# Designing a minibinder against a DUF4298 domain-containing protein

Our target is a DUF4298 domain-containing protein, with this sequence: MEQLERIQKMEKHLNKYSQVLARAQEALAELERFQSDYIQLRDYYTGQEFFDDLEFSNGPDFPENIACGVLSEDAVYDLMGEHFETAINLLDLSSAMLKER

Its largely helical site faces two helices of a 69-residue minibinder, which starts as: GKKEKQLGRMKKLAAPQIARILRRIDELENDTESDPERDAALIAVLKVILAGTKSYFGDVIAQISASIQ

The target offers aromatic and aliphatic surface at Tyr45, Phe51, Tyr77, Met80, Phe84 and Leu91, along with acidic Glu73, Glu85 and Asp92 and basic Lys99. Every structure and effect here comes from computation, not measurement. Each step makes mutations in the parent sequence, meaning the best binder so far, and is judged against it.

Step 1. Suppose we can afford only variants that improve binding. Does methionine in place of Arg20, with valine in place of Phe57, qualify? Prediction: it doesn't; binding drops sharply. Arg20 lies against the target's Phe84 and pairs with its Glu85, while Phe57 makes no consistent target contact. Methionine cannot form that salt bridge, a plausible cost, but the variant cannot be placed reliably and either mutation could be responsible.

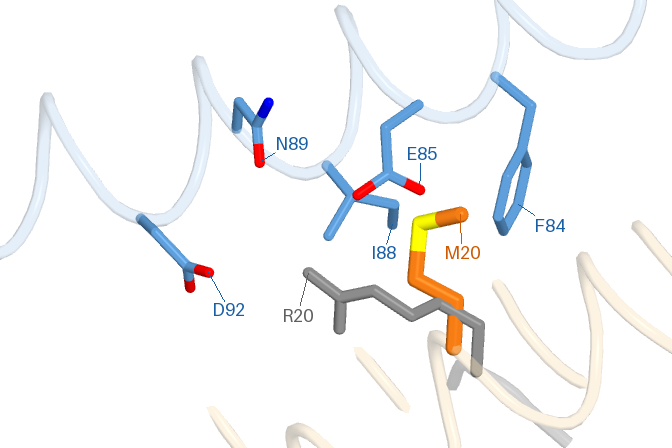
Methionine (orange) in place of Arg20 (gray), overlaid on the parent's pose, with target residues Phe84, Glu85 and Ile88 in blue. In every panel, a dashed line is a polar contact in that particular model; some don't hold up in repeat predictions, and the text doesn't count them.

Step 2. Does tyrosine in place of Arg9, with histidine in place of Gln63, make a poorer binder? Prediction: yes, a far poorer one. Arg9 touches the target's Glu73 and Tyr77 and pairs with its Asp74, while Gln63 hydrogen-bonds to the target backbone at Thr46. Either polar link may be missed, though the variant's position is too uncertain to tell.

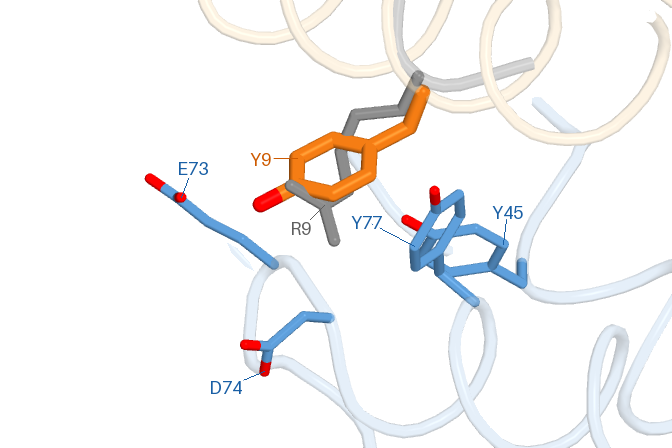
Tyrosine in place of Arg9, with target Glu73, Asp74 and Tyr77.

Step 3. Can a variant with lysine in place of Arg9 and isoleucine in place of Val60 out-bind the parent sequence? Prediction: no, it falls short. Lysine keeps the charge but lacks arginine's broad guanidinium group, and isoleucine adds bulk where Val60 meets the target's Thr46. Without a dependable model of the complex, both explanations remain guesses.

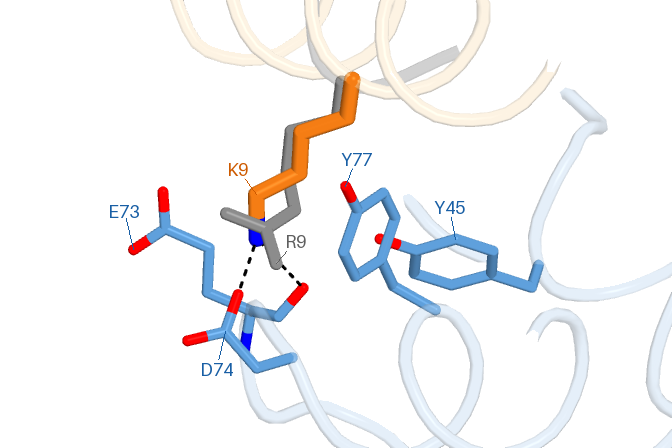
Lysine in place of Arg9, with target Glu73, Asp74 and Tyr77.

Step 4. Does asparagine in place of Gln17 sacrifice binding strength? Prediction: yes, strength is sacrificed. Gln17 rests on the target's Phe84. Asparagine is one carbon shorter and may reach the ring less easily in this parent sequence, but its own contacts are unresolved.

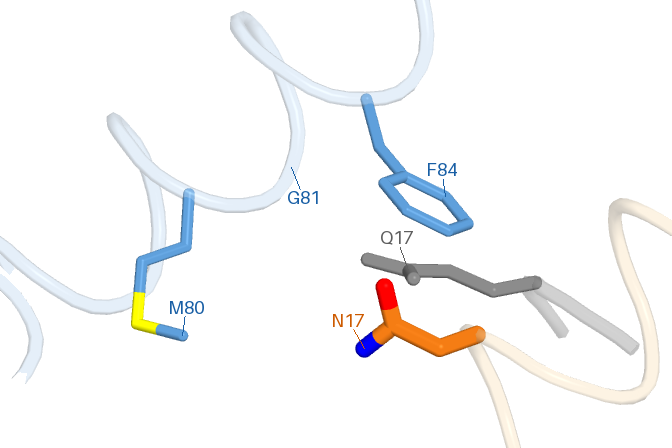
Asparagine in place of Gln17, with target Met80, Gly81 and Phe84.

Step 5. Is the effect of serine in place of Met10 on affinity positive, negative or null? Prediction: strongly negative. Met10 nestles among the target's Tyr45, Thr46 and Met80. No trustworthy arrangement emerges for the variant, but small, polar serine probably leaves that space unfilled.

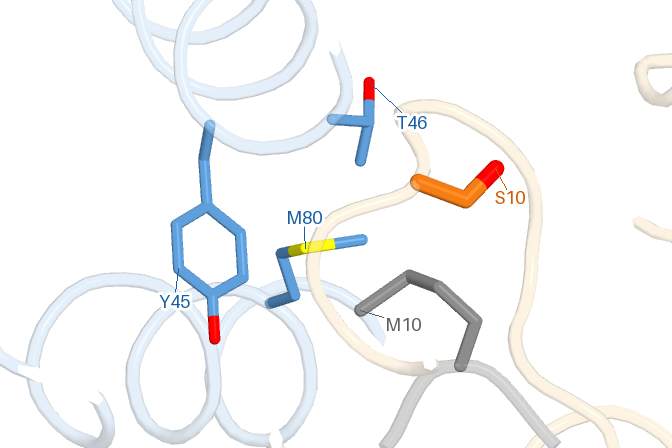
Serine in place of Met10, overlaid on the parent's pose, with target Tyr45, Thr46 and Met80.

Step 6. If only improved binding earns a place, does methionine in place of both Leu13 and Ser67 qualify? Prediction: it qualifies; binding rises greatly. Met13, like leucine, contacts the target's Tyr77 and Met80. Ser67 only grazes the target's Gln48, whereas Met67 covers its Gly47, Gln48 and Phe51. That added packing may outweigh the loss of binder Arg9's salt bridge to target Asp74, though neither mutation is tested alone. Both join the parent sequence.

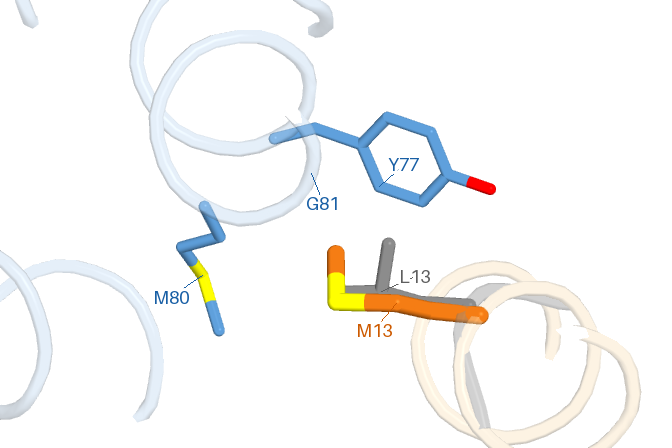
Methionine in place of Leu13, with target Tyr77, Met80 and Gly81.

Step 7. Is a variant with asparagine in place of Gln17 and isoleucine in place of Arg38 a poorer binder? Prediction: no, a roughly equivalent one. The two positions still touch the target's Phe84 and Lys99, respectively. Binder Ser34 gains contact with that lysine, while binder Val45 loses target Leu91, perhaps an even trade. The parent sequence stays.

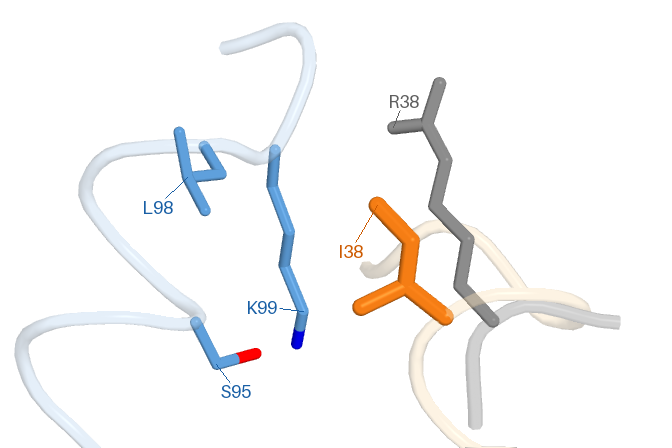
Isoleucine in place of Arg38, with target Ser95, Leu98 and Lys99.

Step 8. With histidine in place of Leu42, can the design out-bind the parent sequence? Prediction: yes, it can. Leucine touches only the target's Leu91. Histidine keeps that contact and hydrogen-bonds to the target's Asp92 and Ser95, so its polar ring seems to suit a patch that is only partly hydrophobic. We carry His42 forward.

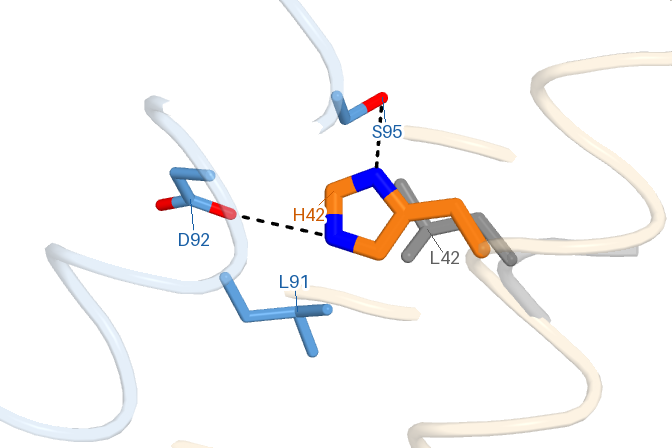
Histidine in place of Leu42, with target Leu91, Asp92 and Ser95.

Step 9. Do proline in place of Lys2 and isoleucine in place of Arg38 cost binding strength? Prediction: no, strength improves. Lys2 touches only the target's Leu54 in this parent, while proline, often comfortable at the start of a helix, also meets its Phe51. Ile38 retains arginine's contact with target Lys99, and binder Gln63 regains its hydrogen bond to target Thr46. The credit belongs to the pair, and both are kept.

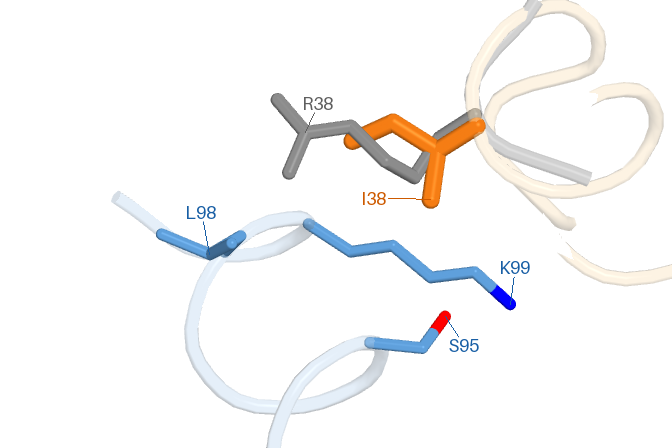
Isoleucine in place of Arg38, with target Ser95, Leu98 and Lys99.

Step 10. Does histidine in place of Met10 have a positive, negative or null effect on affinity? Prediction: negative. Methionine contacts the target's Tyr45 and Thr46, histidine only Tyr45. Binder Gln6 also loses a hydrogen bond to that tyrosine, although binder Arg9 recovers its pairing with target Asp74. Together with the serine result, this suggests a need for a long, flexible, nonpolar side chain.

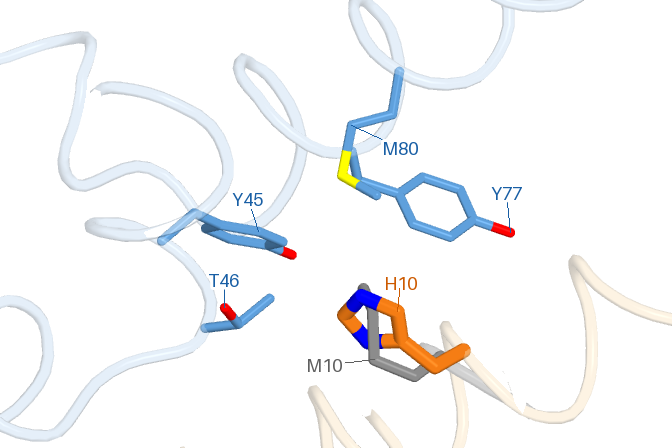
Histidine in place of Met10, with target Tyr45, Thr46, Tyr77 and Met80.

Step 11. Would aspartate in place of Gln6, with methionine in place of Arg20, fit a budget reserved for better binders? Prediction: it wouldn't; binding falls steeply. The shorter Asp6 hydrogen-bonds to the side chain of target Tyr45 but no longer to its backbone. Met20 trades the salt bridge with target Glu85 for contact with Ile88. Binder Pro2, Lys3 and Met10 each lose a contact too, suggesting that the first helix sits less well.

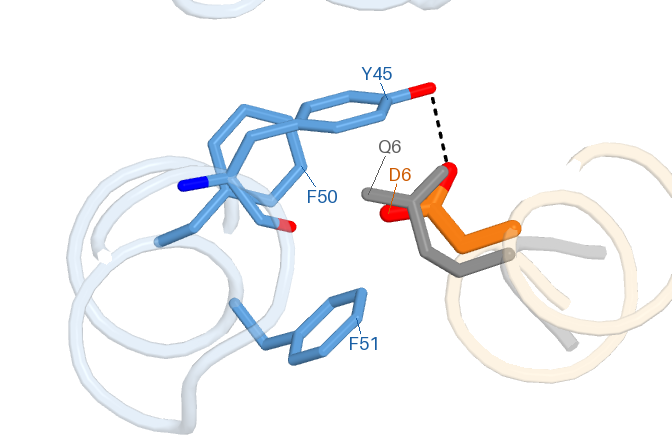
Aspartate in place of Gln6, with target Tyr45, Phe50 and Phe51.

Step 12. Does lysine in place of Arg24 give a poorer binder? Prediction: no, about an equal one. Either side chain forms a salt bridge with the target's Asp92, which in the variant also pairs with binder Arg20. Positive charge appears sufficient here. The parent sequence keeps Arg24.

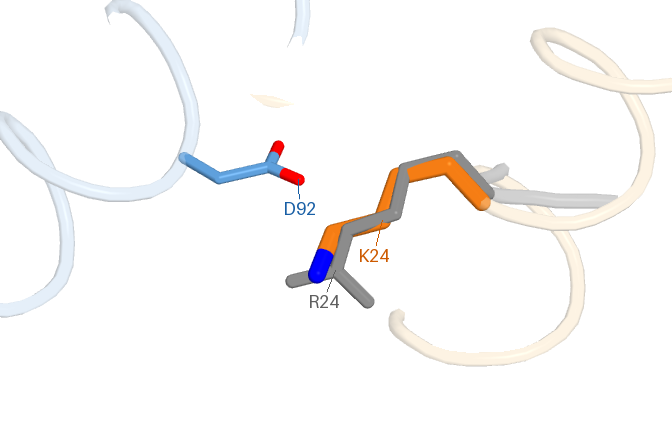
Lysine in place of Arg24, with target Asp92.

Step 13. Can a variant with phenylalanine in place of Arg20 and asparagine in place of Asp39 out-bind the parent sequence? Prediction: no, it falls far short. Phe20 lies against the target's Phe84 and Ile88 but cannot pair with its Glu85, and Asn39 reduces a salt bridge with target Lys99 to a hydrogen bond. Binder Arg24 and Ser34 also lose contacts. Extra hydrophobic contact seems a poor exchange for two charge pairs.

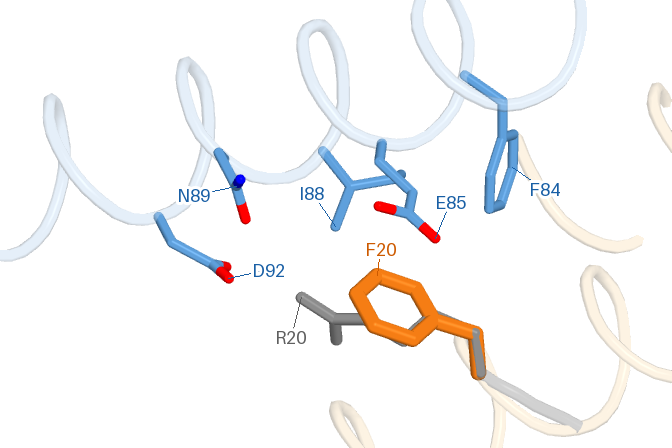
Phenylalanine in place of Arg20, with target Phe84, Glu85 and Ile88.

Step 14. Do tyrosine in place of Lys3 and glutamine in place of Val60 sacrifice binding strength? Prediction: yes, strength is lost. Tyr3 preserves lysine's hydrogen bond to the target's Gln48 and contact with its Phe51. Gln60 replaces valine's packing against target Thr46 with a hydrogen bond. Binder Pro2 loses target Leu54, but binder Arg9 and Ile64 gain contacts, so the contacts offer no clear explanation.

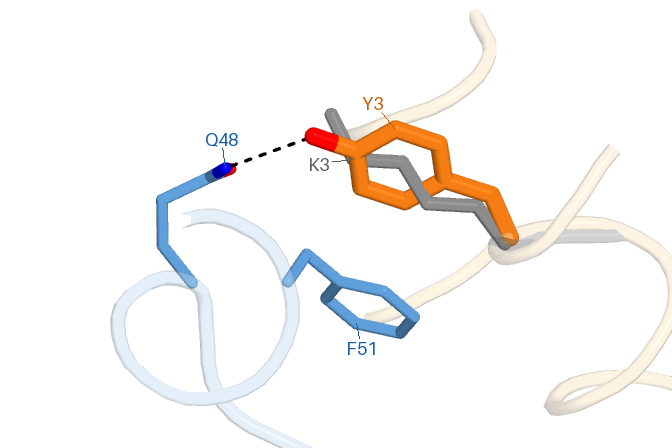
Tyrosine in place of Lys3, with target Gln48 and Phe51.

Step 15. With valine in place of Lys3 and leucine in place of Gln17, is the effect on affinity positive, negative or null? Prediction: negative. Leu17 still meets the target's Phe84, and Val3 its Phe51, but valine cannot hydrogen-bond to target Gln48. Binder Pro2 also loses Phe51. These losses may outweigh a new contact between binder Ile38 and target Ser95.

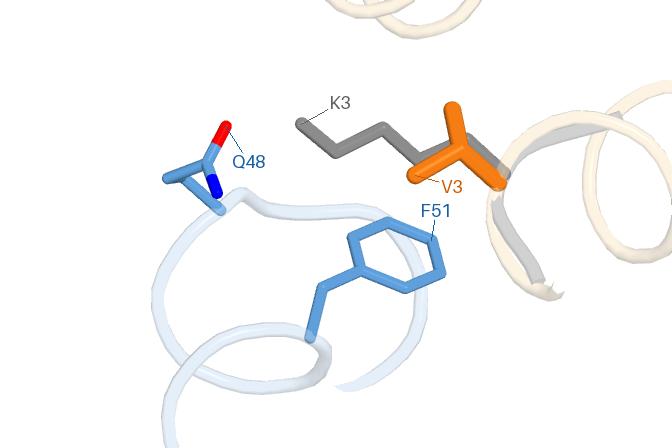
Valine in place of Lys3, with target Gln48 and Phe51.

Step 16. If we pay only for stronger binding, does phenylalanine in place of Lys3, with alanine in place of Thr53, qualify? Prediction: it doesn't; binding goes far down. Phe3 touches the target's Gln48 and Phe51 without lysine's hydrogen bond, and Ala53 gives up a glancing contact with target Phe84. Binder Pro2 and Met10 lose target Leu54 and Thr46, respectively. Either mutation might disturb the fit.

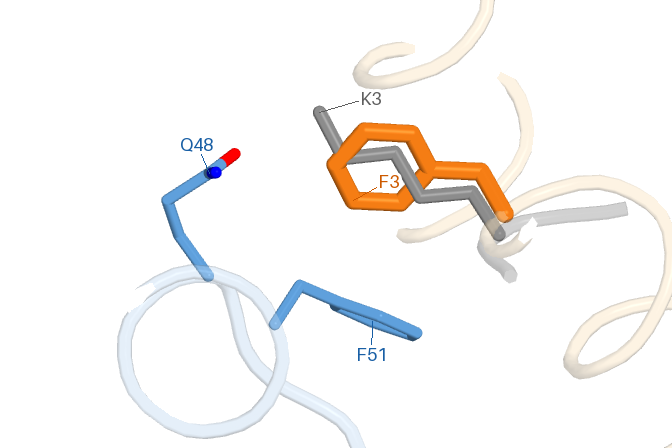
Phenylalanine in place of Lys3, with target Gln48 and Phe51.

The best design comes from step 9, carries Pro2, Met13, Ile38, His42 and Met67, and is predicted to bind far better than the start: GPKEKQLGRMKKMAAPQIARILRRIDELENDTESDPEIDAAHIAVLKVILAGTKSYFGDVIAQISAMIQ

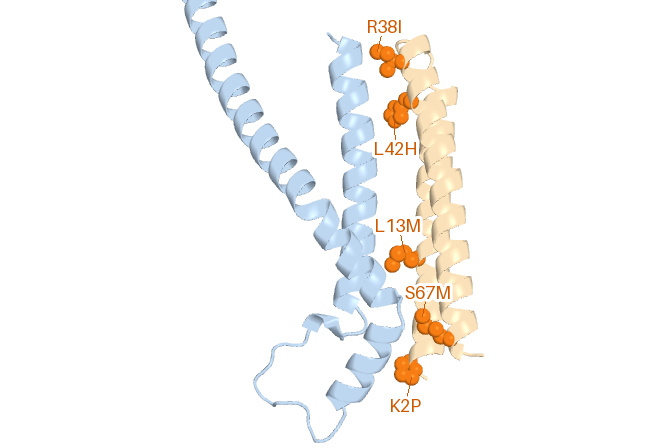
The final complex, with the target pale blue, the binder pale orange and side chains that differ from the start as orange spheres.

So what does this target want? The predictions favor nonpolar packing from binder Met10 against target Tyr45 and Thr46, Met13 against target Tyr77 and Met80, and Pro2 and Met67 around target Phe51. Met13 and Met67 are supported only as a pair, as are Pro2 and Ile38.

They also favor polar side chains that both pack and bond: binder Lys3 with target Gln48, Gln6 with target Tyr45, and His42 with target Asp92 and Ser95. Positive charges at binder positions 9, 20 and 24 answer the target's Glu73, Glu85 and Asp92, with lysine serving about as well as arginine at 24.

The predictions disfavor serine or histidine at binder position 10 and give no reason to shorten Gln17. They also warn against replacing the binder's Lys3, Gln6, Arg9, Arg20, Asp39 or Val60, though less firmly, since those mutations always come with another.